# Mutations in a nanobody designed against a bacterial multidrug transporter

The target is a bacterial multidrug transporter, with the sequence: MAKILITGTHGVEDPTKAGLTFIAAKGAKEAGHDVTISLLGDATILMKSAVRDSIVPVGLSPLKEIFQFSVDNKMPIFI

Starting nanobody, numbered sequentially along the chain: QVQLVESGGGLVQAGGSLRLSCTASGYIFSLLDMAWYRQAPGKERELVAAILSVGSIYYADSVKGRFTISRDNTKNTVSLQMDSLKPEDTAVYYCNASPWDYSDYTEHDFWGQGTQVTVSS

This is the structural model for those sequences.
């Protein structure tokens, strides 16, 4: 078990990289680690639900679903 | 509870400008995520612009380059400068405030009364 900080820096300008932040956090949490998420720069807009609900990363789940996994598993999200 | 009072709507000819203003009370303003939505008759309400407490800004594609959102934390106001107005911008514009609730990770939206913007051709 490790303490892991995952930092996201992309928002609406790069939907795939925006989604990868939360995919990486999900993977680390599923591996049994203590995961914290930090959103910086363009990624901070993702805290507005109307914005993140419109984002579907290419080849990945809608952002709202992978964001919700972090919330459901009580992974702290800081901005 | 957050109270929002909007002003600045009206009638304007296409190509003109309006500045909407919204004053918030009942919460620490610097912690509010602020936004403007609009709703035309028979259409769903849509997000026009947002400015988060941390300063991040979003614009809908239909208004980029024409609208500017700003906030003044000393006056507890959020403003929407609307330039190069088109008839398609005609709608009721709503001020929105969302204190982020970290205890349940949900937004709790508060809404103003709405102000009518009418753009004539």
């Amino acid at each position: 078990m490790a303490k892991i900080l995952i930092t996201g820096t992309h928002g609406v300008e790069d939907p795939t990289k925006a989604g990868l932040t939360f995919i990486a956090a999900k993977g680390a949490k599923e591996a049994g680690h203590d995961v914290t998420i930090s959103l910086l720069g363009d990624a901070t807009i993702l805290m507005k639900s109307a914005v993140r609900d419109s984002i579907v990363p290419v080849g990945l789940s809608p952002l709202k679903e992978i964001f919700q996994f972090s919330v459901d598993n009580k992974m702290p999200i800081f901005i | 509870q957050v109270q929002l009072v909007e002003s600045g709507g009206g009638l304007v000819q296409a190509g003109g400008s309006l500045r909407l203003s919204c004053t918030a009370s009942g919460y620490i303003f610097s912690l509010l995520d602020m936004a403007w939505y609009r709703q035309a008759p028979g259409k769903e309400r849509e997000l026009v612009a947002a400015i988060l407490s941390v300063g991040s800004i979003y614009y809908a594609d239909s208004v980029k380059g024409r609208f500017t959102i700003s906030r003044d934390n000393t006056k507890n106001t959020v403003s929407l400068q609307m330039d190069s107005l088109k008839p398609e911008d005609t709608a009721v514009y709503y001020c929105n405030a969302s204190p982020w609730d970290y205890s349940d990770y949900t937004e709790h939206d508060f809404w103003g009364q709405g102000t009518q913007v009418t753009v004539s051709s």

All structures and outcomes here are computational predictions that have not been tested experimentally.

## Round 1: E107->Q

After E107->Q, the binder is predicted to hold the target more loosely than the parent sequence, the best design so far. The mutation removes a negative charge from CDR3 while preserving side-chain size. Neither version is placed reliably on the target, so contacts cannot explain the loss. E107 stays.

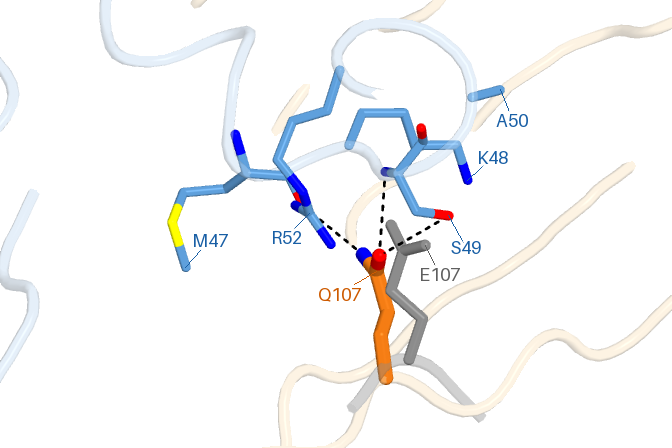
E107->Q near target M47, K48, S49 and R52, with the old side chain gray, the new one orange and target residues blue. Only one of the repeated predictions is pictured each time, with dashes for its possible hydrogen bonds; the text follows the consensus of the predictions, so the two can differ.

## Round 2: Y102->K

Binding is modelled for Y102->K, which neither helps nor hurts. The lysine, in CDR3, finds no lasting partner on the target, and the parent's placement is too uncertain to show what the tyrosine does. The mutation is not kept.

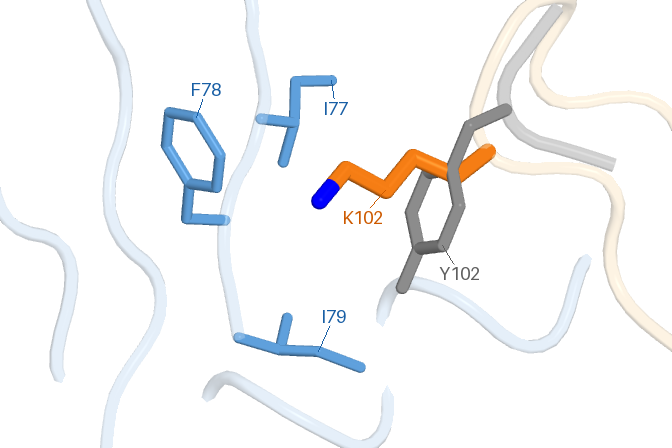
Y102->K beside target I77, F78 and I79.

## Round 3: L52->W/Y105->L

The prediction is that L52->W/Y105->L weakens binding. CDR2 gains a bulky aromatic ring and CDR3 loses one. With no dependable structure for either complex, the effects cannot be traced, and the pair is dropped.

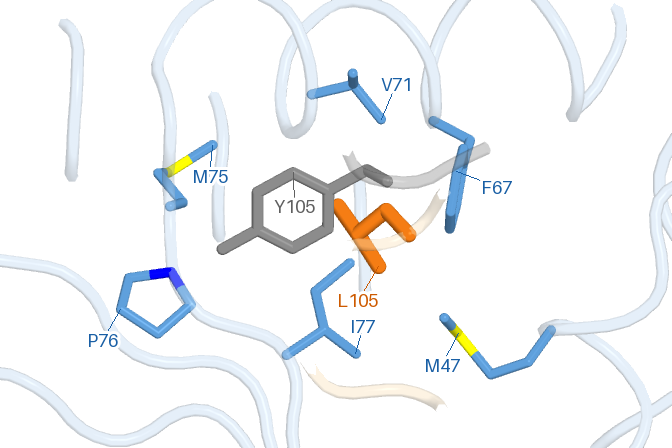
Y105->L with target M47, F67, V71 and M75.

## Round 4: S56->A

After S56->A, the binder is expected to hold on about as tightly as the parent sequence. Removing this CDR2 hydroxyl leaves the binding mode unresolved, and serine is retained.

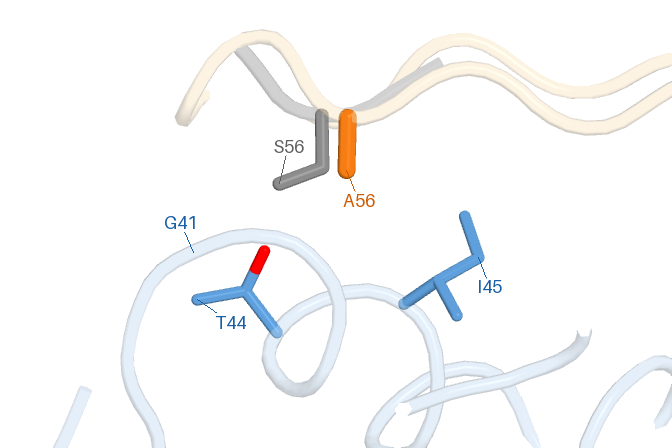
S56->A near target G41, T44 and I45.

## Round 5: D104->F/Y105->F

Binding is computed for D104->F/Y105->F, and the pair hurts it. Adjacent phenylalanines deprive CDR3 of a charge and a hydroxyl. The more hydrophobic loop still gives no well-defined complex, and both mutations are discarded.

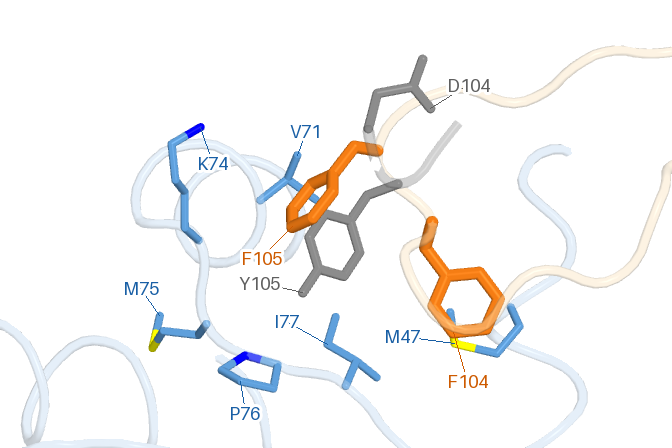
D104->F/Y105->F with target V71, K74, M75 and P76.

## Round 6: D104->E

D104->E is predicted to leave binding essentially unchanged. Glutamate keeps the charge and adds a methylene group, but the binder's position remains uncertain. The starting design is still the parent sequence.

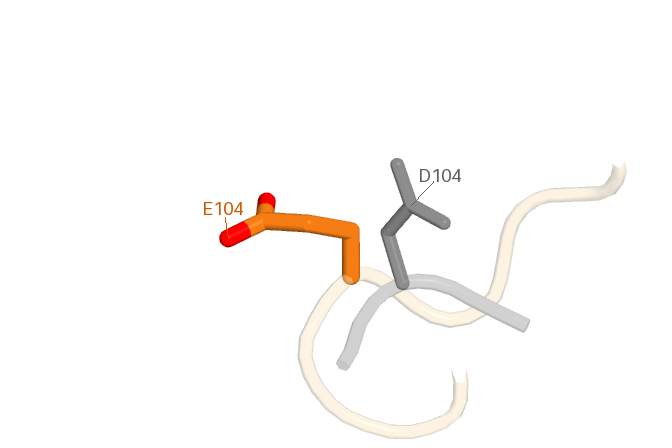
D104->E, with no target residue close enough to be drawn.

## Round 7: L31->R

After L31->R, the binder is predicted to grip the target more tightly than the parent sequence. A hydrophobic CDR1 residue becomes a charged one, and the binder now adopts a defined position. R31 makes no persistent contact with the target, so direct interactions do not explain the gain. The mutation is carried forward.

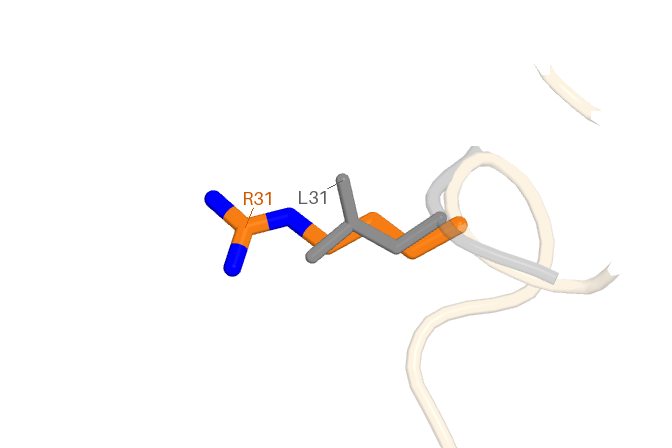
L31->R, with no target residue near enough to appear.

## Round 8: S56->T/P99->F

Binding is modelled for S56->T/P99->F, which helps greatly. In CDR2, threonine keeps the serine's hydrogen bond to target T44 and adds a methyl group. In CDR3, neither proline nor phenylalanine at position 99 engages the target consistently. The new contacts lie elsewhere: binder L52 and V54 settle against target T44, and binder W100 meets target V71.

The branched threonine may steady CDR2, or removing proline may let CDR3 fit better, but the contributions cannot be separated. Both mutations enter the parent sequence.

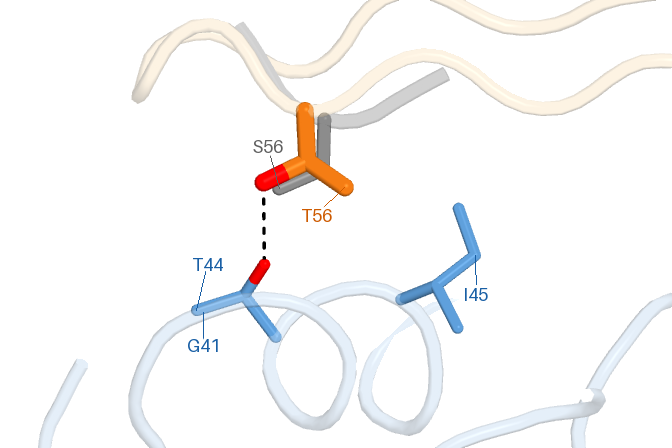
S56->T beside target G41, T44 and I45.

## Round 9: S98->E/E107->W

The expectation is that S98->E/E107->W weakens binding severely. In the parent, binder S98 hydrogen-bonds to target K48, and binder E107 to the side chain and backbone of target S49. The new E98 forms a salt bridge with K48 and takes over the S49 bonds, while W107 lies against target M47 and R52.

Binder Y37, L47 and A50 also gain contact with target K48, but binder L52 and V54 leave target T44, and binder W100 leaves target F67. The binder appears to shift, giving up packing that the new interactions do not repay. Neither mutation is kept.

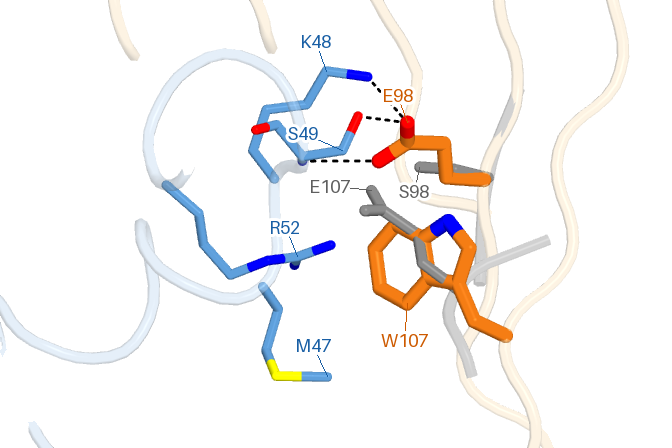
S98->E/E107->W near target M47, K48, S49 and R52, with the old binder laid onto the new pose.

## Round 10: T56->L/N96->L

After T56->L/N96->L, the predicted hold is far looser than that of the parent sequence. Binder L56 touches target D42, T44 and I45 but cannot make the threonine's hydrogen bond. In CDR3, L96 loses the asparagine's hydrogen bond to target K48. That lysine now contacts binder D33 and L52, exchanging its salt bridge with binder D109 for one with D33.

Either lost hydrogen bond could contribute, since leucine offers nothing to a hydroxyl or an ammonium group. The pair is rejected.

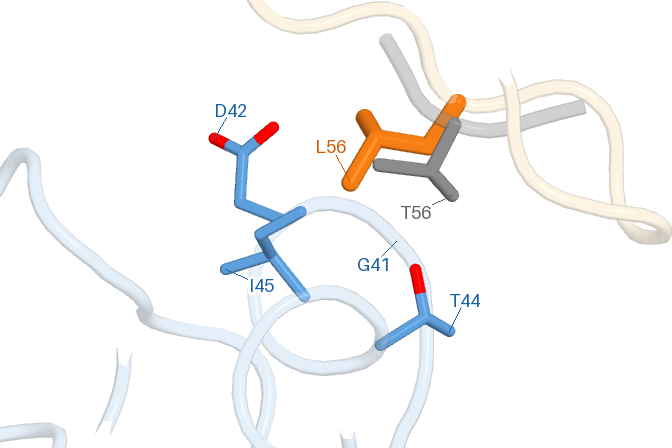
T56->L with target G41, D42, T44 and I45.

## Round 11: N96->L/Y105->L

Binding is computed for N96->L/Y105->L, which hurts it. Target K48 again loses its bonds to binder positions 96 and 109 and meets binder D33 and L52, suggesting that the shared N96->L causes this rearrangement. Binder L105 still touches target V71 and K74 but lacks the tyrosine's contact with M75 and hydrogen bond to the K74 backbone.

Binder W100 also parts from target V71, and binder Y102 trades its bond to the target I77 backbone for contact with F78. The parent sequence stands.

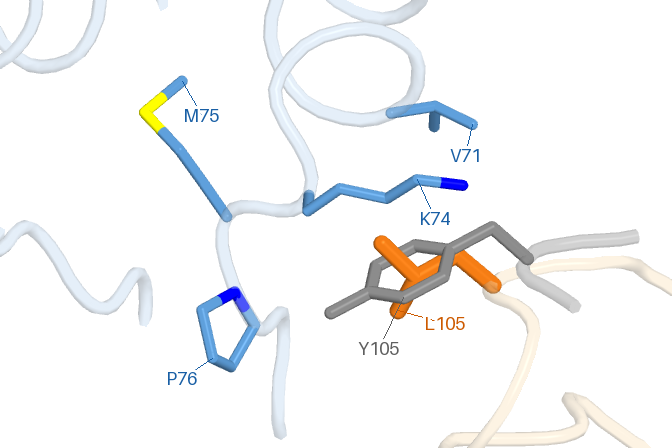
Y105->L beside target V71, K74, M75 and P76.

## Round 12: D109->E

The prediction is that D109->E leaves binding about the same. Both acids form a salt bridge from CDR3 to target K48, whose flexible side chain probably accommodates the difference in length. D109 is retained.

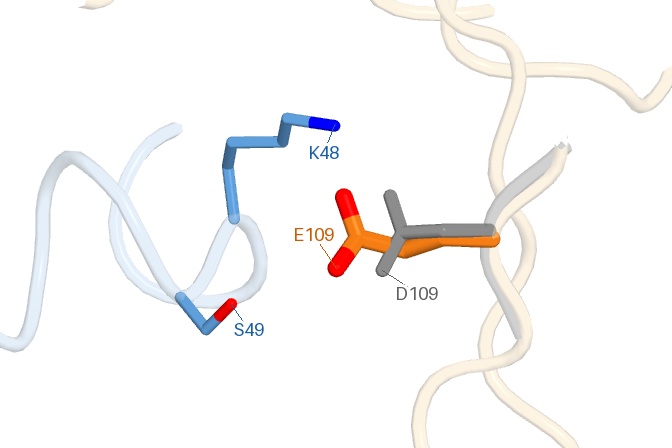
D109->E near target K48 and S49.

## Round 13: L52->N/E107->V

After L52->N/E107->V, the binder is expected to hold on more loosely than the parent sequence. Binder N52 stays against target I45 and replaces packing on T44 with a hydrogen bond, whereas the nonpolar V107 loses all of the glutamate's interactions with target S49.

Binder W100 separates from target F67 and V71, and the salt bridge from binder D109 to target K48 breaks. New contacts from binder T56 to the target G41 backbone and from binder Y102 to target F78 apparently fail to compensate. Both mutations are dropped.

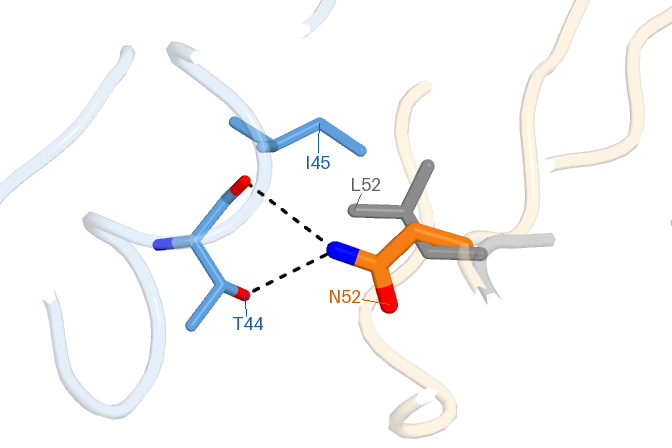
L52->N with target T44 and I45.

## Round 14: E107->D

Binding is modelled for E107->D, which hurts it. Aspartate gains a salt bridge with target R52 but loses the hydrogen bonds and packing at target S49. Because the charge is preserved, the likely cause is the shorter reach. Together with the loss for glutamine in round 1, this suggests that both length and charge matter. E107 stays.

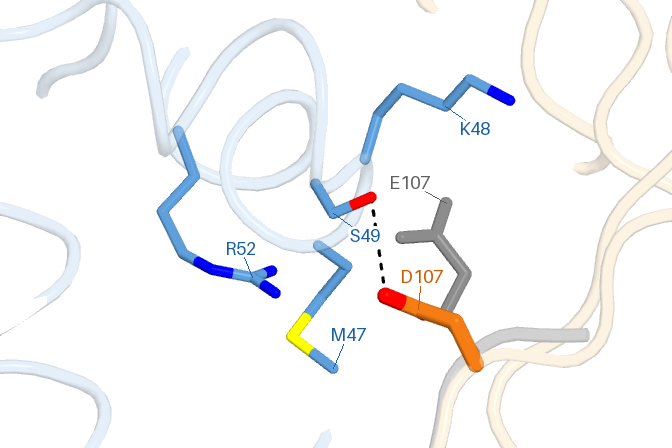
E107->D near target M47, K48, S49 and R52.

## Round 15: S98->G/Y105->N

S98->G/Y105->N is expected to leave binding roughly unchanged. Glycine gives up the serine's hydrogen bond to target K48. Binder N105 still touches target V71 and bonds to the backbone of target M75 instead of K74.

Binder E107 gains a salt bridge with target R52, binder W100 loses target V71, and binder Y102 exchanges its bond to target I77 for contact with F78. Gains and losses may cancel, and the pair is not adopted.

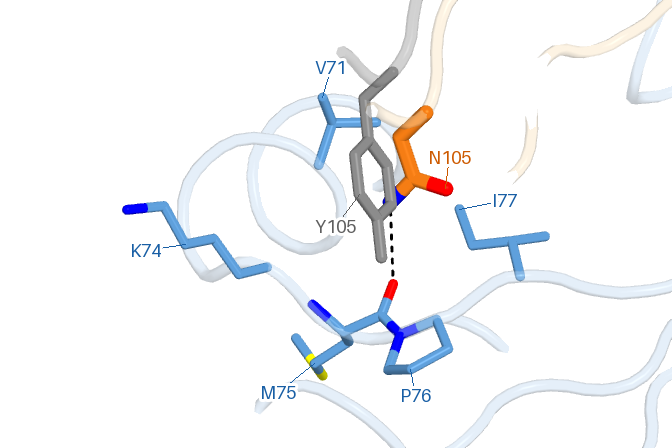
Y105->N beside target V71, K74, M75 and P76.

## Round 16: T56->S/W100->Y

After T56->S/W100->Y, the modelled grip is looser than that of the parent sequence. Serine preserves the hydrogen bond to target T44. Binder W100 spans target M47, F67 and V71, whereas tyrosine reaches only M47. Binder L52 also loses target T44, and binder Y105 loses target M75.

Poorer coverage of the hydrophobic patch is a plausible cause, although reverting position 56 may contribute. Neither mutation is kept.

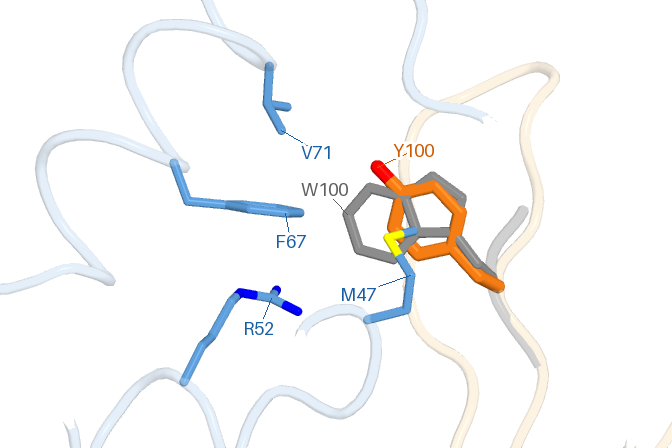
W100->Y with target M47, R52, F67 and V71.

## Round 17: Y102->M/H108->Y

Binding is computed for Y102->M/H108->Y, which helps it. Binder M102 replaces the tyrosine's hydrogen bond to the target I77 backbone with packing against P76 and I77. A flexible, nonpolar side chain may suit these hydrophobic loop residues better. Position 108, also in CDR3, has no stable target contact before or after, though an indirect effect cannot be excluded. Both mutations are kept.

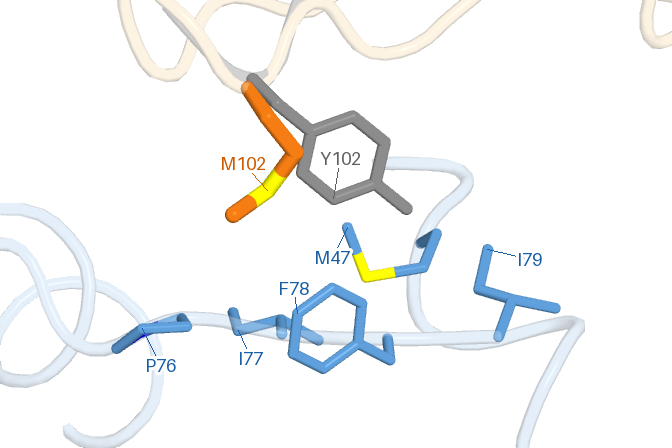
Y102->M near target P76, I77, F78 and I79.

## The final design and what the target favors

The best design carries L31->R/S56->T/P99->F/Y102->M/H108->Y. It is predicted to bind far better than the starting nanobody, with moderate confidence in the modelled interface.

Final sequence: QVQLVESGGGLVQAGGSLRLSCTASGYIFSRLDMAWYRQAPGKERELVAAILSVGTIYYADSVKGRFTISRDNTKNTVSLQMDSLKPEDTAVYYCNASFWDMSDYTEYDFWGQGTQVTVSS

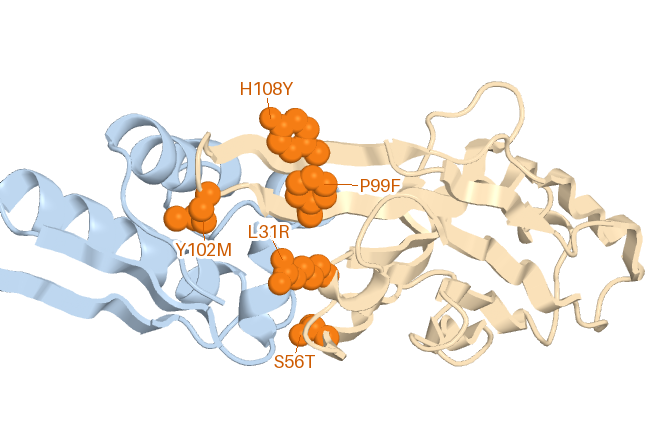
The final complex, with the target pale blue, the binder pale orange and side chains that differ from the start as orange spheres.

The predictions favor polar partners for target K48 and S49. Binder N96, S98 and D109 surround the lysine, with framework Y37 resting against it. Either acid serves at position 109, and the S98 bond appears dispensable, at least alongside N105. Position 107 is stricter, favoring a glutamate long enough to reach target S49.

Around this polar center, the predictions favor hydrophobic coverage. In CDR3, a large aromatic residue, W100, covers target M47, F67 and V71, and the nonpolar M102 lies along target P76 and I77. Position 105 seems to suit side chains that both touch target V71 and hydrogen-bond to the nearby backbone, as tyrosine and asparagine do. In CDR2, L52, V54 and Y58 together cover target T44, I45, V51 and I79, while T56 supplies a compact hydroxyl partner for T44. Binder R31, F99 and Y108 lack steady target contacts, and only R31 is shown to help on its own.

The predictions argue against shortening or neutralizing binder E107. Less directly, because these mutations come in pairs, they also disfavor leucine at positions 56 and 96, purely hydrophobic residues at 105 and a smaller ring at 100. An added salt bridge appears to be a poor trade when it costs the hydrogen bonds to target S49 or the packing on target T44 and F67.